The binder, a nanobody, covered a mostly helical surface of a bacterial nucleotidyltransferase substrate binding protein of the HI0074 family, where nonpolar side chains lay among charged and polar ones.

Target sequence: MTEAQLNLTPLQNAIARLDEGLARYRRDTTDDQIRDGLIQRFEFTYEICHKTLKRYLRAISPTPAEYDHMAFADLIRSANEHGLLRGDWPVWRGWREMRGRTSRAYDEVIALEVVMGIPNFLAEARFLSEQLQRRETGRGGEGEGKTHHEPLPGAKS

Starting nanobody sequence: EVQLVESGGRLVRTGGSLRLSCAASGRTFSDYIMGWFRQAPGKEREVVAAIDGSEGTTWHADFVKGRFTISRDNAKNTVYLQMNSLKPEDTAVYYCAAMPGYSSFPTWAYWGQGTQVTVSS

All structures and outcomes described here were computed predictions of the interface, and none was measured in a laboratory. Residues were numbered sequentially along each chain, without an antibody numbering scheme. Every mutation was in the binder, and each mutant was built from and compared with the parent, meaning the best design up to that point.

The first mutant combined E55I and W59D in CDR2, the second of the binding loops. In the parent, E55 formed a salt bridge with target R26, and W59 rested against target T29 and L112. The predicted effect was negative, and the starting design was retained. The mutant could not be placed reliably on the target. Removing a charge pair and replacing a large ring with a carboxylate were both plausible costs, but their shares could not be separated.

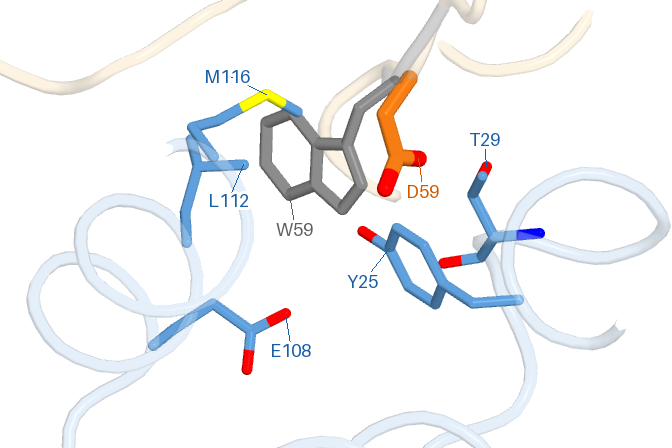
W59D overlaid on the parent's pose near target T29, E108 and L112, with the old side chain in gray, the new one in orange and target residues in blue. Dashes in these pictures mark polar contacts in a single prediction; only those that persist from model to model count as bonds in the text.

W59S was paired with F105K, changing the tryptophan on target T29 and L112 and a CDR3 phenylalanine that lay along target G94, E97 and R101. This pair also had a negative predicted effect and was dropped. No dependable binding geometry emerged. Exchanging two aromatic rings for a small polar group and a flexible charged chain probably removed useful packing, although neither mutation could be blamed individually.

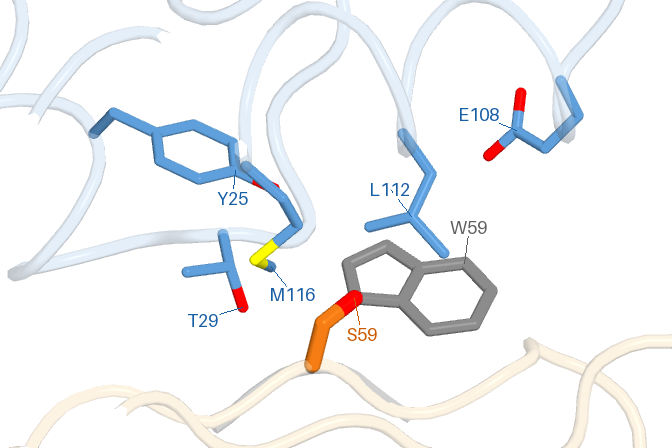
W59S overlaid on the parent's pose, with target Y25, T29, E108, L112 and M116.

G101A added a methyl group in CDR3, where the glycine backbone made a hydrogen bond to target N120. The predicted effect was neutral, so the parent stayed in place. A101 made the same backbone bond, which suggested that the site had room for a small side chain but gained nothing from a methyl group.

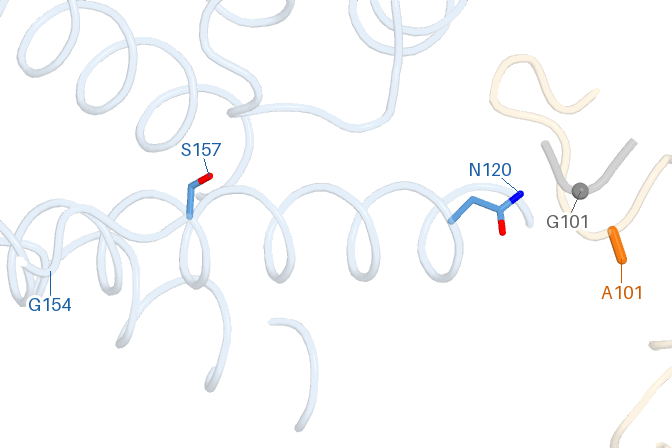
G101A beside target N120, G154 and S157.

W59L alone replaced the CDR2 ring that touched target T29 and L112 with a smaller, branched hydrocarbon. Its predicted effect was negative, and W59 was kept. The mutant's position on the target was uncertain. Since leucine is also nonpolar, hydrophobic character alone appeared insufficient here, and the broad, flat indole may have been needed to span the two target residues.

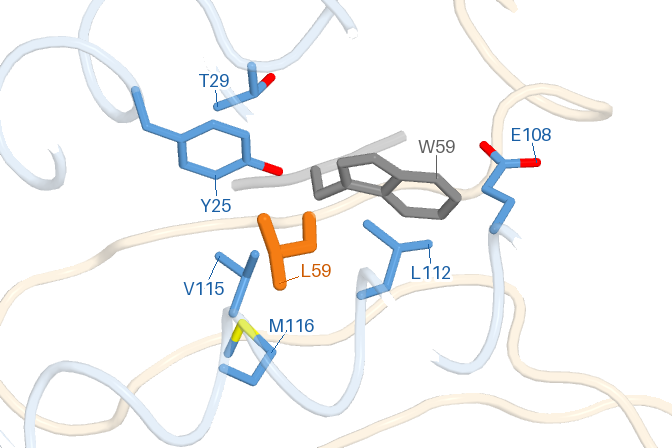
W59L among target Y25, T29, E108, L112, V115 and M116.

G101N introduced an amide side chain at the CDR3 glycine whose backbone bonded to target N120. The predicted effect was positive, and this mutant became the parent. N101 preserved the backbone bond and added a side-chain hydrogen bond to the same target residue. Amides can both donate and accept hydrogen bonds, which may explain why asparagine helped in this setting when alanine had not.

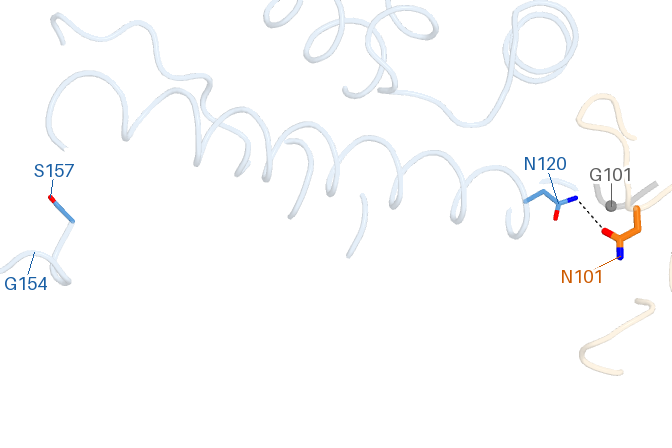
G101N with target N120, G154 and S157.

D52E lengthened an acidic CDR2 side chain that, in the new parent, only grazed target R26. The prediction was essentially unchanged, and the mutation was not carried forward. E52 formed a salt bridge with R26 and also leaned on target M116. These contacts brought no net benefit, perhaps because ordering a longer side chain and stripping water from the charges offset them.

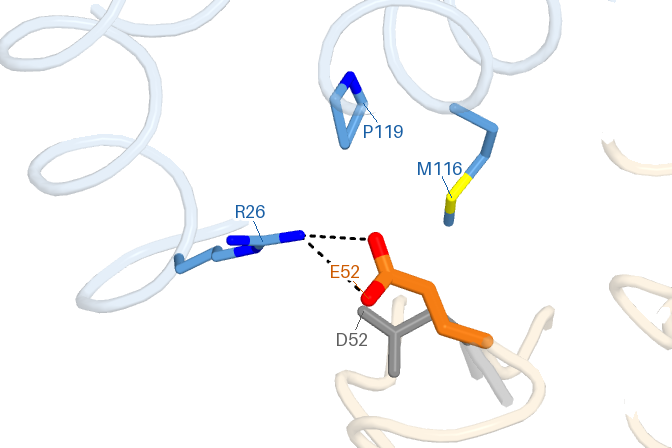
D52E near target R26, M116 and P119.

I33L altered the branching of a CDR1 side chain that sat against target M116. The predicted effect was strongly negative, and the parent was retained. The complex was too uncertain for new contacts to be assigned. Leucine and isoleucine are alike in size and hydrophobicity, so shape was the likelier cause: branching farther from the backbone may have crowded the methionine or the neighboring binder loops.

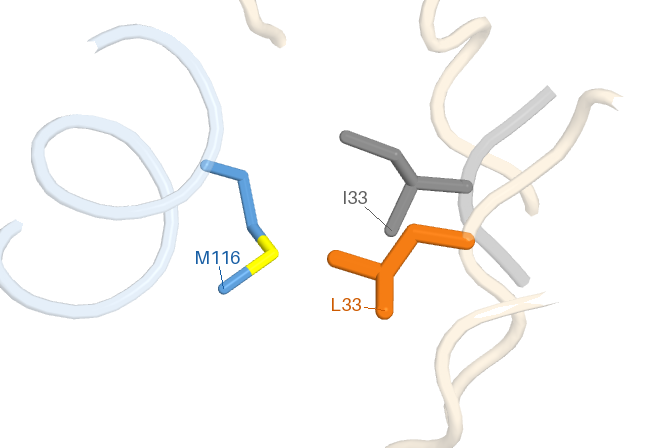
I33L next to target M116.

T107Q placed a longer polar residue in CDR3, where threonine made only marginal contact with target R101 and E113. Its predicted effect was neutral, and T107 remained. Q107 lay against R101, and a backbone hydrogen bond appeared between binder S103 and target N120. The contacts did not explain why these additions made no difference.

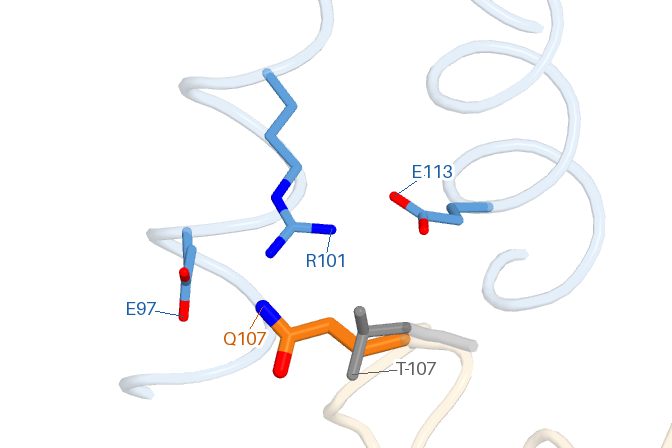
T107Q with target E97, R101 and E113.

W108F reduced the size of a CDR3 aromatic residue that rested on target E113. Here the predicted effect was positive, giving a new parent that carried both G101N and W108F. F108 contacted target L112 as well as E113 and made a backbone hydrogen bond to E113, while binder T107 gained a hydrogen bond to the same glutamate. The smaller ring probably let this end of the loop settle closer to the helix while still offering a flat packing surface.

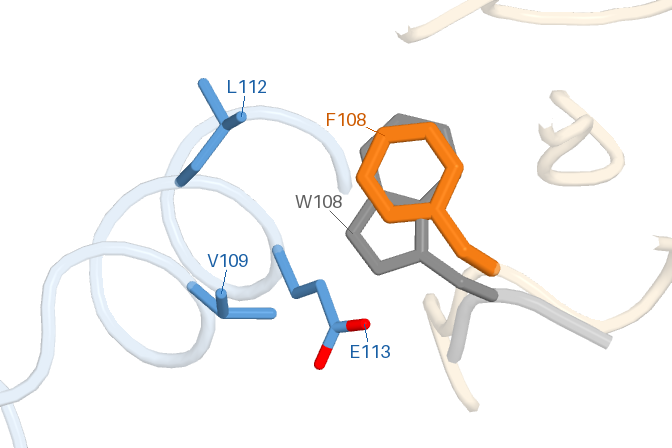
W108F beside target V109, L112 and E113.

N101S and S104P were introduced together in CDR3. In this parent, N101 held target N120 through a backbone hydrogen bond only, while S104 bonded to the backbone of target V91 and touched V91, G94 and W95. The combination had a negative predicted effect and was discarded. S101 kept the backbone bond, but P104 touched only target P90, and binder P106 lost contact with target E113 and G117. Proline lacks a hydroxyl and restricts the backbone, so it may have reshaped the loop, though a cost from N101S could not be excluded.

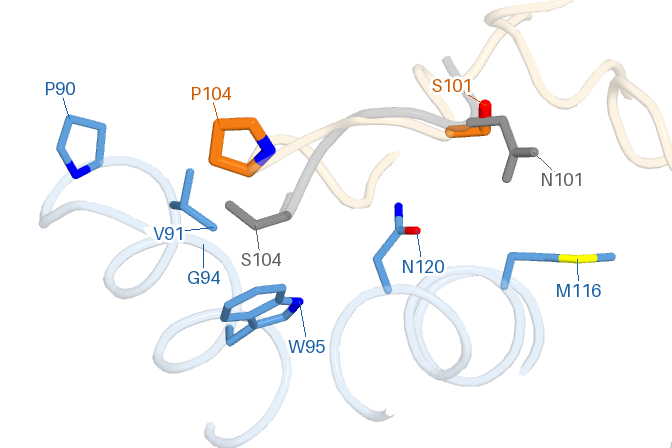
S104P and N101S with target P90, V91, G94, W95, M116 and N120.

D52E was tested again, now in a parent where D52 had no consistent contact with the target. Once more the predicted effect was neutral, and aspartate was kept. The glutamate again reached target R26 to form a salt bridge and touched target M116. The same result in two backgrounds suggested that an extra charge pair at this position was worth little, possibly because R26 already had partners in CDR2.

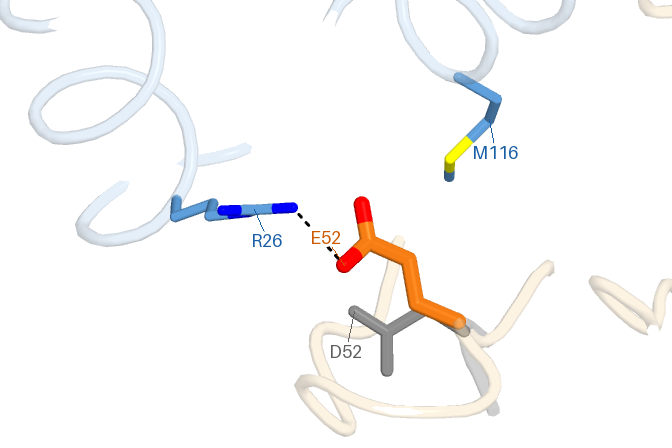
D52E with target R26 and M116.

N101D exchanged an amide for a carboxylate at the CDR3 residue that made a backbone hydrogen bond to target N120. The predicted effect was negative, leaving the parent unchanged. D101 retained that bond, so no lost contact accounted for the result. Because the two side chains have nearly the same shape, the likely cost was a negative charge brought to the interface without a compensating partner.

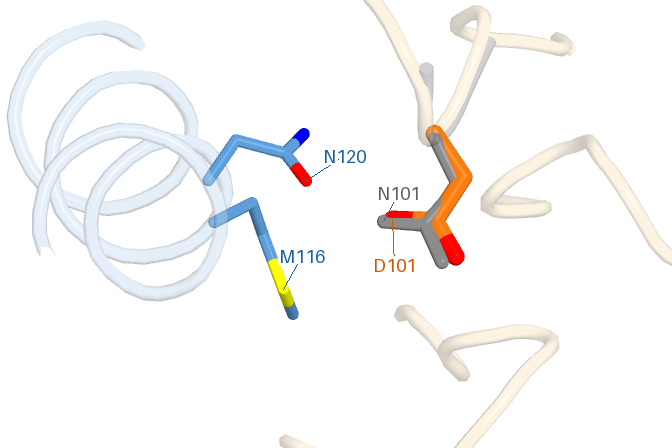
N101D near target M116 and N120.

F108V put a short, branched side chain in place of the CDR3 phenylalanine that packed against target L112 and E113 and made a backbone bond to E113. The mutant was rejected with a strongly negative predicted effect. V108 made no lasting target contact, and the binder shifted. Binder F37 and V47 left target V109, and binder A50 left target L112. New hydrogen bonds from binder T57, T58 and D62 to target R26, Y25 and E108, respectively, did not compensate. Valine was probably too short to anchor this side of the interface as either aromatic residue had.

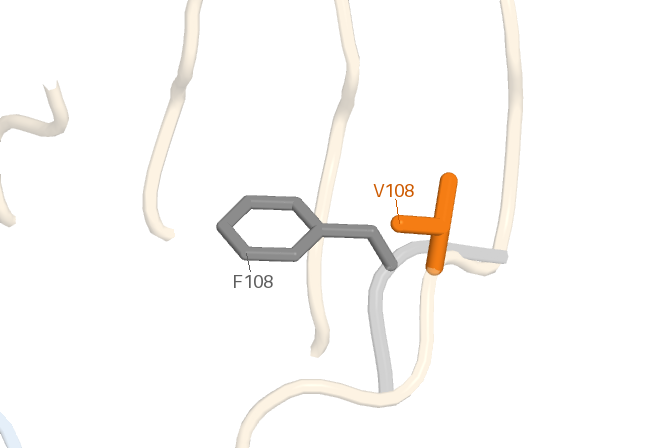
F108V with the parent overlaid on the mutant's pose and no target residue near enough to be drawn.

I33S was combined with N101G, which restored the starting glycine in CDR3. In the parent, I33 touched target M116 and N101 made its backbone bond to target N120. The predicted effect was strongly positive, and the double mutant became the parent. S33 and G101 both kept those contacts. Binder V47 gained contact with target L112, binder D52 met M116, and binder S54 formed a hydrogen bond to target R26. In exchange, binder A50 left L112 and binder S104 lost its hold on target V91.

A smaller residue at position 33 may have allowed CDR2 to close in around M116, which would also fit the poor result with leucine. Glycine had earlier ranked below asparagine at position 101, but that was in a different background, and I33S was never tested alone. The gain could therefore be assigned only to the pair.

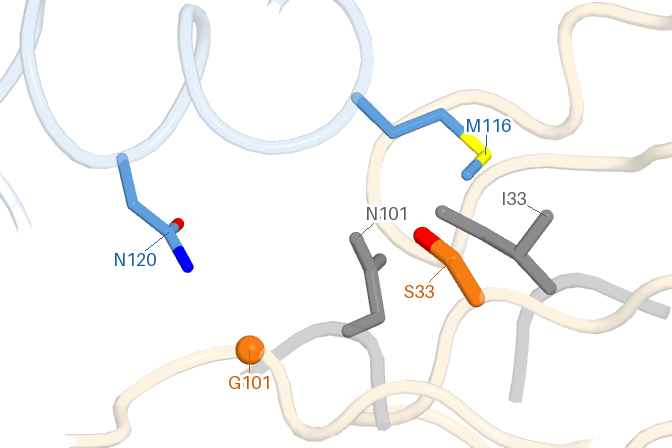
I33S and N101G with target M116 and N120.

F105Y added a hydroxyl to a CDR3 ring that, in this parent, only brushed target R93, E97 and R101. Its predicted effect was negative, so F105 stayed. Y105 lay against E97 and R101, and binder S104 regained its contacts with target V91 and G94. In CDR2, however, D52 left target M116, S54 left target P119, and E55 lost its salt bridge with target R26. Closer contact through CDR3 appeared to come at the expense of CDR2.

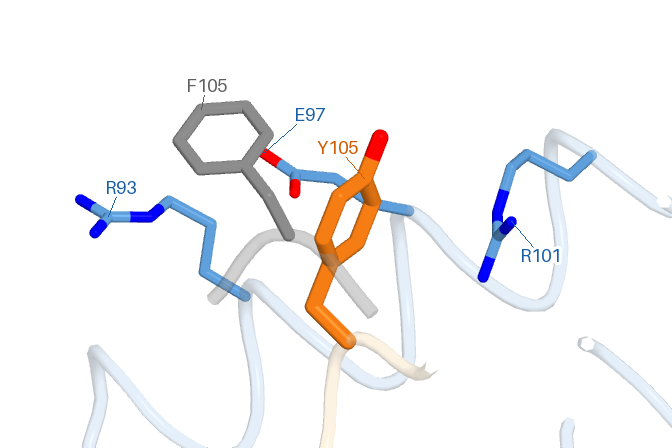
F105Y beside target R93, E97 and R101.

E55H in CDR2 was paired with S103L in CDR3. E55 had both packed against target R26 and formed a salt bridge with it, whereas S103 had only skimmed target P90, V91 and G94. The predicted effect was strongly negative, and neither mutation was kept. No reliable arrangement of the complex was obtained. Loss of the acidic partner for R26, added bulk in CDR3, or both could have been responsible.

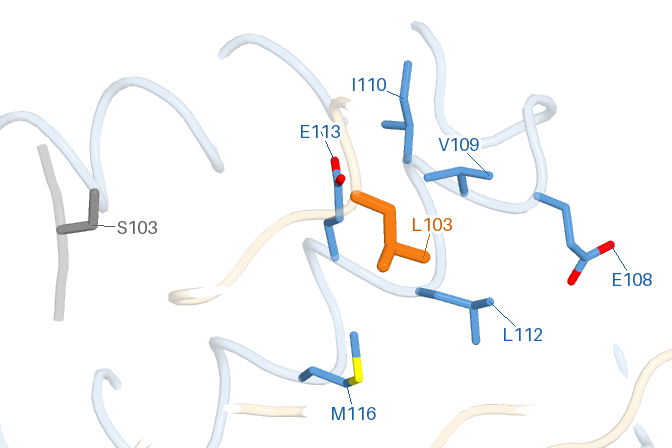
S103L overlaid on the parent's pose, with target E108, V109, I110, L112, E113 and M116.

The best design overall was the parent produced by I33S and N101G. It differed from the start only by I33S and W108F, ranked far above it in the predictions, and had a confidently modelled interface.

Its sequence was: EVQLVESGGRLVRTGGSLRLSCAASGRTFSDYSMGWFRQAPGKEREVVAAIDGSEGTTWHADFVKGRFTISRDNAKNTVYLQMNSLKPEDTAVYYCAAMPGYSSFPTFAYWGQGTQVTVSS

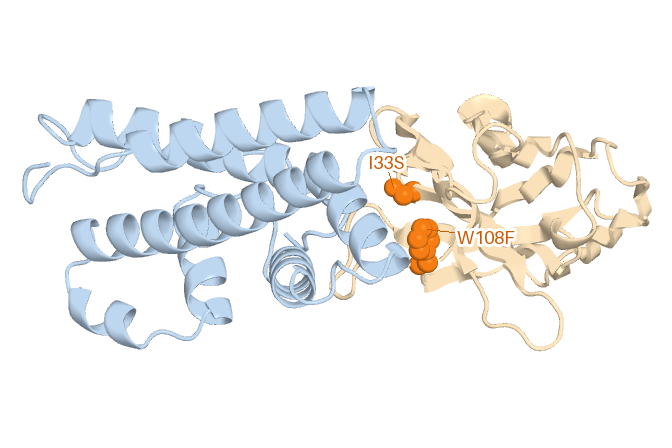
The whole final complex, with the target in pale blue, the binder in pale orange, and the side chains changed by I33S and W108F as orange spheres.

Taken together, the predictions favored a binder that fitted closely along the target helix bearing V109, L112, E113 and M116. Aromatic residues at binder positions 59 and 108 appeared to carry this fit. Tryptophan was preferred to leucine at 59, and phenylalanine to tryptophan or, by a wide margin, valine at 108. Framework F37 and V47 added nonpolar contact, and binder T107 bonded to target E113. Opposite target M116, the best design had a small serine at position 33, together with glycine at 101.

On either side, the favored design met target R26 with an acidic E55 and the hydroxyls of S54 and T57, and met target N120 with a backbone bond from an uncharged residue at 101. Binder Y102, which was never varied, also bonded to N120 and lay against target V91 and W95, while binder S104 and P106 followed the same helix. The predictions disfavored leucine at 33, aspartate at 101, tyrosine at 105 and loss of the ring at 59 or 108. Replacing E55, or placing leucine at 103 or proline at 104, was disfavored only on the evidence of double mutants. Longer side chains at 52 and 107 added contacts without a predicted gain, so a new contact was best judged by how the whole interface responded.